Reading a minibinder interface on an archaeal DUF86 protein

An aromatic phenylalanine sits among charged residues near one end of a largely helical site on the target, an archaeal DUF86 domain-containing protein. The binder is a 67-residue minibinder. All structures and binding changes here come from a computational model judging predicted interfaces, and none is measured.

Target sequence: MDRQAVDGSEGMVMAHELSPKERPELLTLHQGLRNIVTALRQFLDTEDYTHLEKALNILETIKTNKHYHTLSGRLDLENNLKTMHQIYQTYGGNIDDFVHGRLLDQVVYTIVRANIISTGLEFKLKRMRKG

Starting binder: HRKKKRRKSRKEKKRKLKELIEELMKSFDKVVKKILDSDDDDDDDEKEFKKIARKAISLLRFLMKEA

In silico complex, binder last:
């Protein structure tokens, strides 16, 4: 038995399996979710379509993350973002009061949904650090 | 008696929704910061967050059905 390997190899036995591969990718996923929240809040504030488009582009990027499919609520996030995009494309910025009210409700719902998903991932990341 | 108020509610609805989201996000941020700053038992903090999240979702679903 090698005492020096035990001293310096804590990362070799435990950290190889736990931290190098999974944590960085989960952190990237988390940052993507936070960036979606920011973009949607900017969309709510300005009603500038470029912010909604940014949120959709970020969604497509994080969907390639291997951990994306573990997120509870991800399909609801996807459906809401795509529906808001379809509404904007259909009306081309010529949105009447009824459609506008529904869009605003859906934006707020989607912000909160994305934030809840992001926070759940923060709890997961905290537990992995201990583990 | 006040049928003409329906047209003015668009701006008022947006303002109220922005205030609602700011308050909800403040509540979430407070819980998240508490969890991140104190490396303690995560069971109580996670339960508190879930309670806030559930109430927020229920309120928002109610508002979306009102339309």
């Amino acid at each position: 038995m090698d005492r020096q390997a035990v001293d310096g190899s804590e990362g070799m036995v435990m950290a190889h399996e736990l931290s190098p591969k999974e944590r960085p990718e989960l952190l990237t996923l988390h940052q993507g979710l936070r960036n979606i929240v920011t973009a949607l809040r900017q969309f709510l504030d300005t009603e500038d379509y470029t912010h909604l488009e940014k949120a959709l582009n970020i969604l497509e990027t994080i969907k390639t993350n291997k951990h994306y499919h573990t997120l509870s609520g991800r399909l609801d996030l996807e459906n809401n973002l795509k529906t808001m995009h379809q509404i904007y494309q259909t009306y081309g910025g010529n949105i009447d009061d009824f459609v506008h009210g529904r869009l605003l409700d859906q934006v707020v719902y989607t912000i909160v949904r994305a934030n809840i998903i992001s926070t759940g991932l923060e709890f997961k990341l905290k537990r992995m650090r201990k583990g | 008696h006040r049928k003409k108020k329906r047209r003015k509610s668009r701006k008022e609805k947006k303002r109220k929704l922005k205030e609602l989201i700011e308050e909800l996000m403040k509540s979430f941020d407070k819980v998240v910061k508490k969890i991140l700053d104190s490396d303690d038992d995560d069971d109580d903090d996670e339960k508190e967050f879930k309670k806030i999240a559930r109430k927020a979702i229920s309120l928002l679903r109610f508002l979306m059905k009102e339309a």

Each design makes replacements in the binder and is compared with the reference, the best design so far, which is initially the starting binder.

Q: What does K14E do in the binder's second helix?

A: Predicted affinity decreases sharply. K14 forms a salt bridge with target E47 and lies against target L104. The new complex cannot be modelled reliably, but glutamate would plausibly turn that attraction into repulsion.

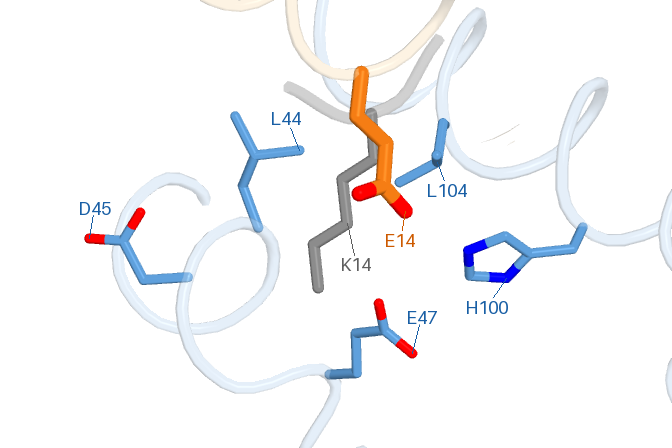
K14E is shown with target L44, D45, E47, H100 and L104, with the old side chain gray, the new one orange and target residues blue. The close-ups each come from a single predicted structure, whose polar contacts are dashed; only those that persist from model to model count as bonds in the text.

Q: How does L17V, a turn further along, fare?

A: It is a much poorer predicted binder. L17 rests on target L104 and V108. Valine's placement is uncertain, though it may be too short to reach them and is less suited to a helix.

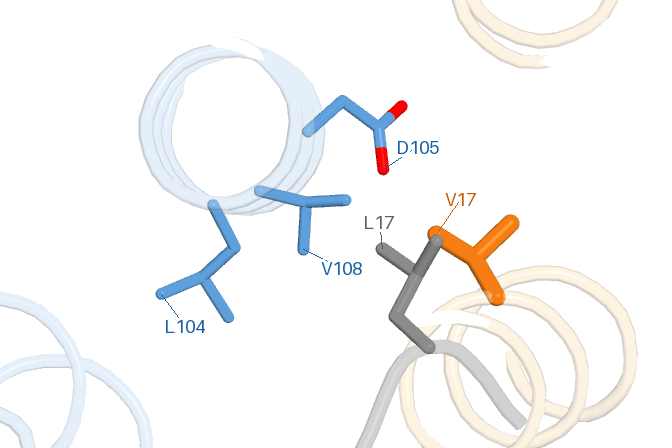
L17V is shown with target L104, D105 and V108.

Q: What follows from I21F/R61K?

A: The pair is predicted to be harmless but no help, so the reference stays. F21 keeps isoleucine's contacts with target V108 and I111 and adds R41, L44 and V112. In the third helix, R61 sits near the target's similarly positive R113, whereas K61 leans on target Y109. Extra contacts need not raise the ranking.

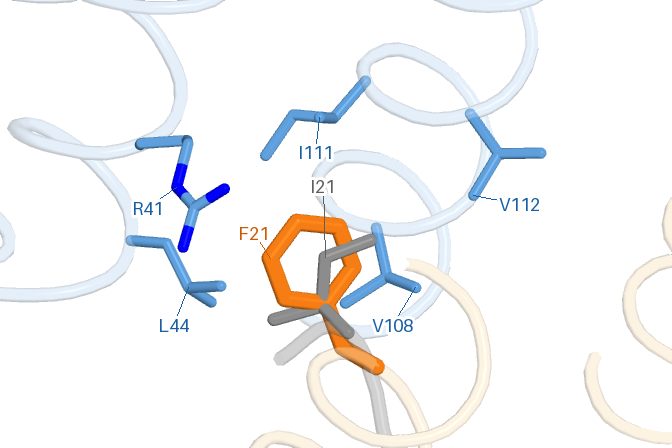
I21F is shown with target R41, L44, V108, I111 and V112.

Q: What happens with L60Y in the third helix?

A: The design ranks lower. L60 nestles against target V108, Y109 and V112. No dependable arrangement emerges for tyrosine, whose larger, polar-tipped ring may suit this greasy patch less well.

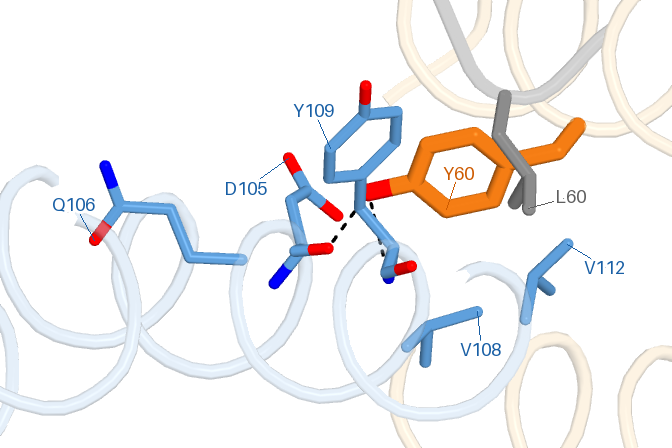
L60Y is shown with target D105, Q106, V108, Y109 and V112.

Q: What is the effect of A53F?

A: It is predicted to weaken binding. The small A53 lies against target I116. A phenyl ring may crowd that spot, although the resulting structure is too uncertain to show it.

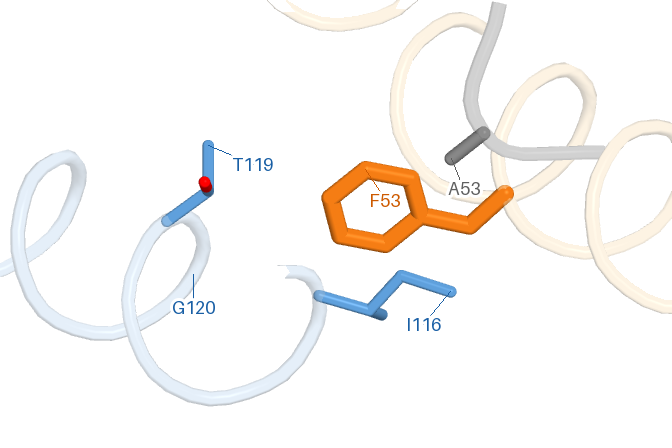
A53F is shown with target I116, T119 and G120.

Q: How does A56G compare?

A: This replacement is predicted to be harmful. A56 only grazes target V112, and glycine makes no lasting contact. So light a touch explains little; glycine's flexibility may also destabilize the third helix.

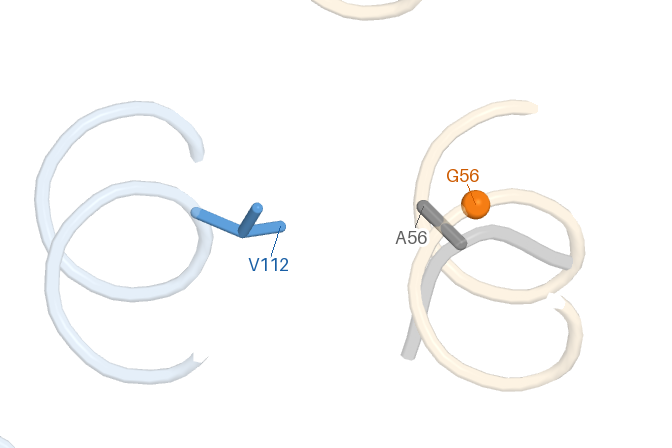
A56G is shown with target V112.

Q: What about M64D, near the binder's end?

A: Predicted affinity decreases. M64 lies across target D105 and Y109. Aspartate gives up that packing and puts a negative charge beside D105, and both effects probably contribute.

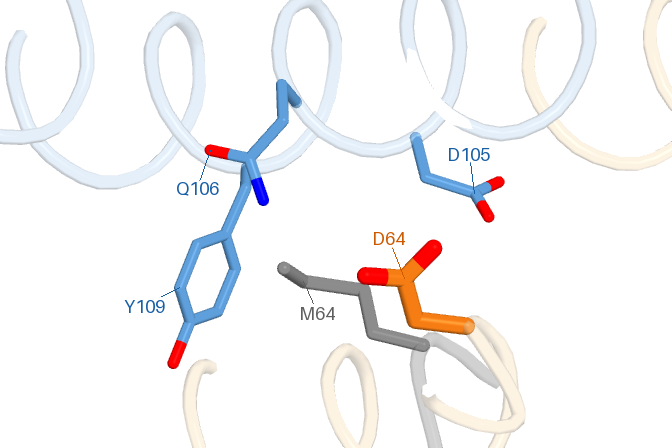
M64D is shown with target D105, Q106 and Y109.

Q: Where does L24I/I57Y rank?

A: It ranks below the reference. L24 brushes target V112, while I57 sits against target Y109 and I116. With the new complex poorly defined and both positions changed together, neither can be singled out.

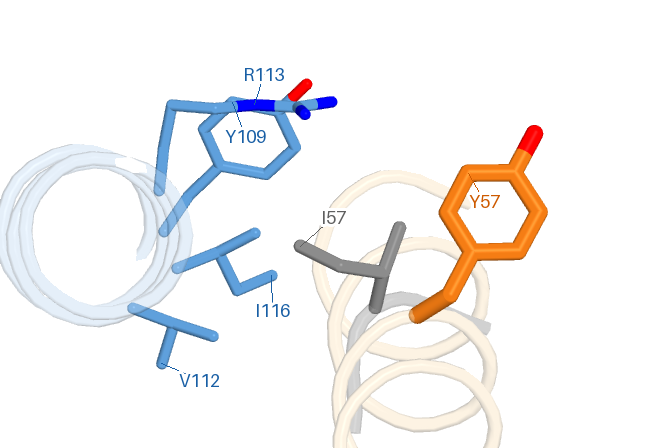
I57Y is shown with target Y109, V112, R113 and I116.

Q: What does F49L do in the third helix?

A: It gives a poorer predicted binder. The F49 ring spans target I116, T119 and F123, the site's phenylalanine. Leucine's position is unresolved, but it presumably covers less of this surface and loses the aromatic pairing.

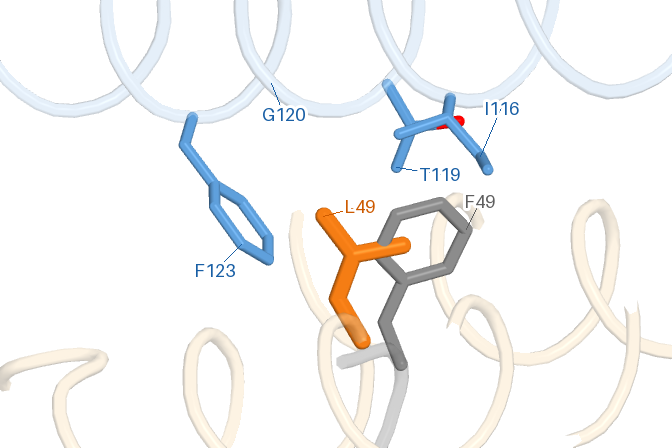
F49L is shown with target I116, T119, G120 and F123.

Q: How does R10K/V32T, in the second helix, turn out?

A: The pair is predicted to weaken binding. K10 retains arginine's salt bridge to target D97 and its contact with H100. V32 rests on target T119, whereas the more polar T32 only skims T119 and E122. Looser packing there is a possible cause, though the replacements are not separated.

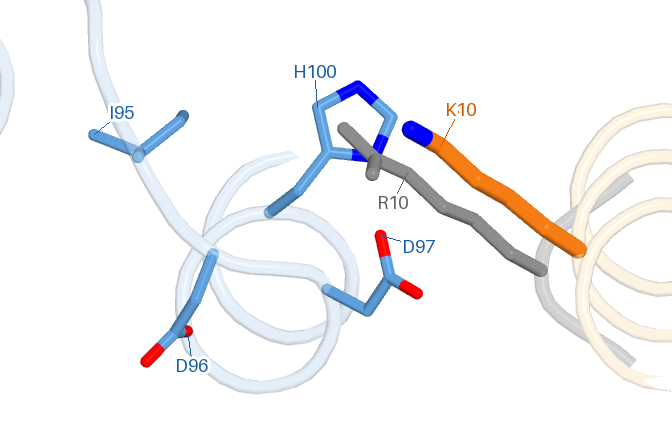
R10K is shown with target I95, D96, D97 and H100.

Q: What comes of I35L, late in the second helix?

A: Predicted affinity increases, and this design becomes the reference. Like isoleucine, L35 touches target F123 and K126 and keeps a backbone hydrogen bond to K126, but it also reaches E122. Binder V31 now meets target F123, and binder D42 pairs with K126, although binder F28 loses target V112. Leucine's shape may seat this end of the helix better.

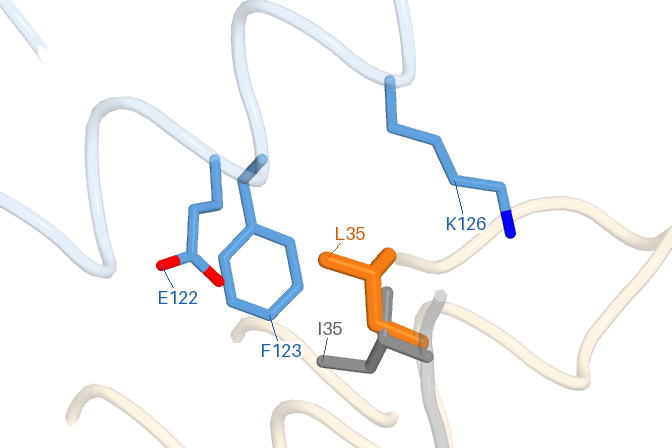
I35L is shown with target E122, F123 and K126.

Q: What is the result of K3I/K13Y?

A: The design ranks higher and is the new reference. Position 3, in the first helix, stays off the target either way. K13 touches target G101 and forms a salt bridge with D105; Y13 lies against both and hydrogen-bonds to D105. Binder F28 regains target V112, while the D42 bridge lapses. The tyrosine is the likelier contributor, but it is not tested alone.

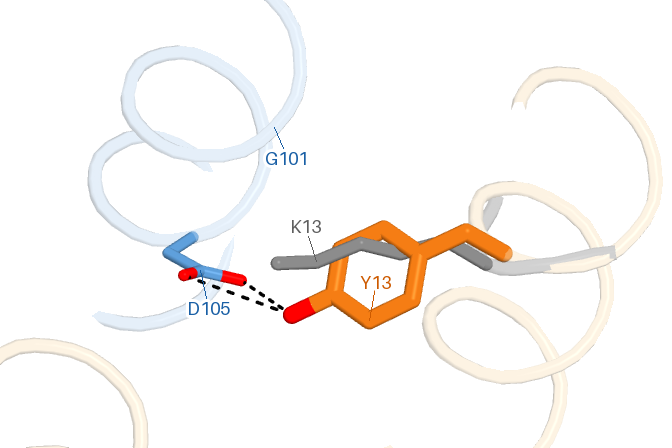
K13Y is shown with target G101 and D105.

Q: How does H1S/I21L/A53S perform?

A: The combination is predicted to be helpful, and all three replacements pass into the reference. Position 1 remains free of the target, L21 meets target V108 and I111 as isoleucine does, and S53 takes over alanine's contact with target I116. These unchanged partners do not explain the gain.

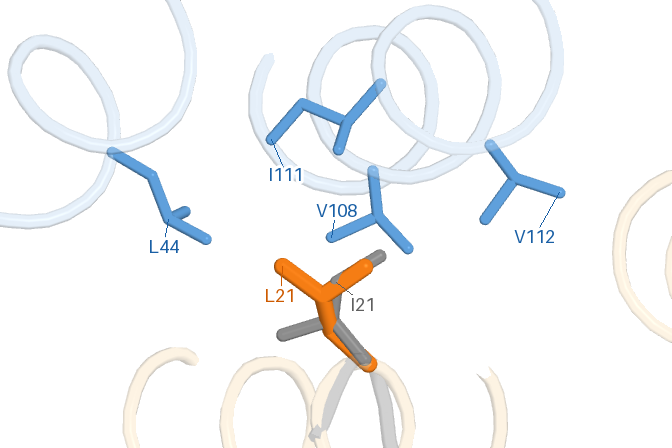
I21L is shown with target L44, V108, I111 and V112.

Q: What happens with R10I/E22K/L60Y?

A: Predicted affinity decreases steeply. I10 touches target D97, H100 and L104 but lacks arginine's salt bridge to D97 and hydrogen bond to the I95 backbone. K22 forfeits glutamate's bridge to target R41. Y60 hydrogen-bonds to the target D105 backbone and keeps V108 and Y109, but loses V112. Since L60Y alone already ranks lower, the broken charge pairs may only be part of the cause.

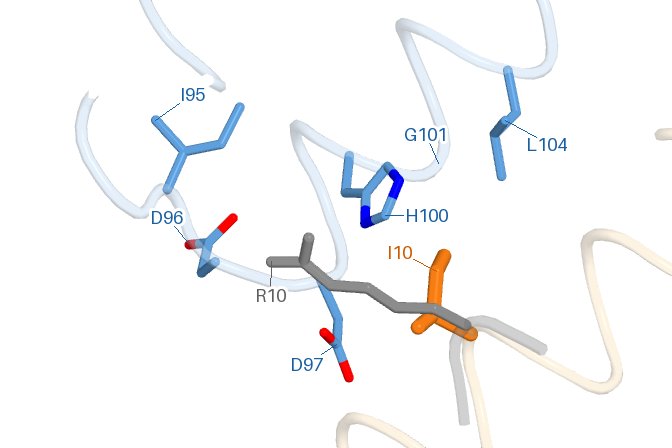
R10I is shown with target I95, D96, D97, H100, G101 and L104.

Q: What does K55D do in the third helix?

A: Predicted affinity is essentially unchanged, and the reference stands. Neither side chain engages the target consistently, which probably explains why reversing the charge matters so little.

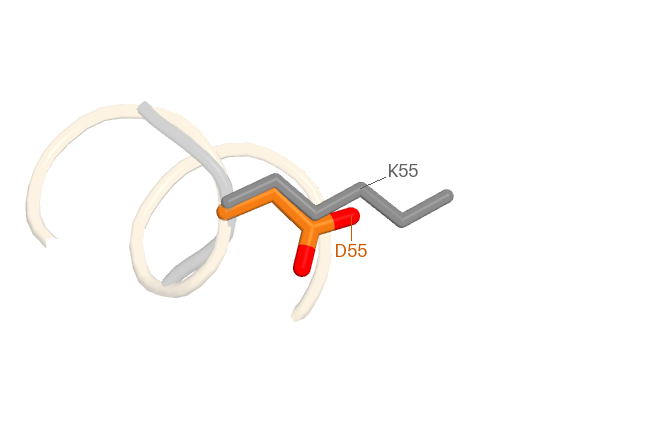
K55D is shown with no target residue near enough to draw.

Q: How does L17Y/L35E fare?

A: It ranks far lower. Y17 trades leucine's contact with target L104 for D105 and V108. E35 gains a salt bridge to target K126 and keeps F123, but no longer touches E122. The bridge apparently cannot make up for replacing the leucines, though either change could dominate.

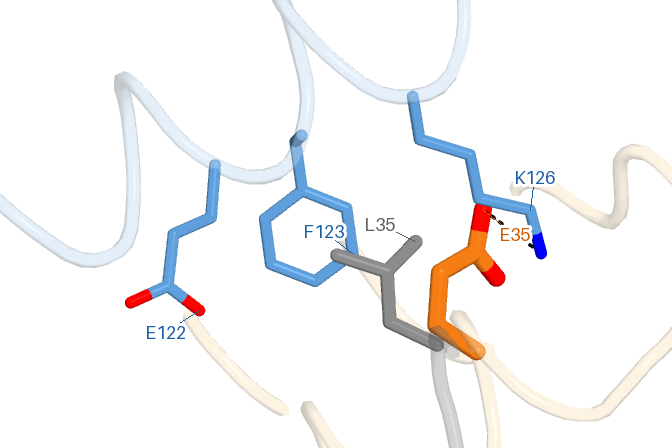
L35E is shown with target E122, F123 and K126.

The best design overall carries H1S/K3I/K13Y/I21L/I35L/A53S. It ranks far above the starting binder, and its interface is modelled with confidence.

Final binder: SRIKKRRKSRKEYKRKLKELLEELMKSFDKVVKKLLDSDDDDDDDEKEFKKISRKAISLLRFLMKEA

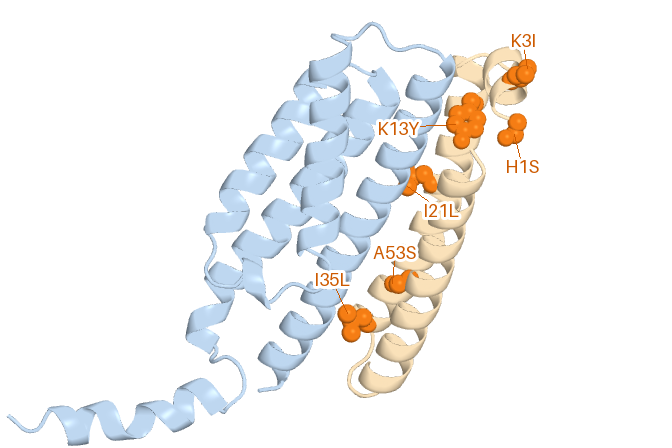
The whole final complex is shown with the target pale blue, the binder pale orange and the side chains that differ from the start as orange spheres.

The predictions favor hydrophobic side chains along the target's stripe from L104 to F123. On the binder, that means leucine at 17 against target L104, leucine at 60 against V108, Y109 and V112, methionine at 64 over Y109, and phenylalanine at 49 and leucine at 35 around F123. Binder position 53 suits a small residue, while 21 appears to accept several hydrophobic shapes.

Along the edges, the predictions favor complementary polar groups, most clearly binder K14 facing target E47. The best design also pairs binder R10, K18 and E22 with target D97, D45 and R41 respectively, and binder Y13 with target D105. Avoid acids at binder positions 14 and 64, valine at 17, leucine at 49, bulky rings at 53 and 60, and glycine at 56.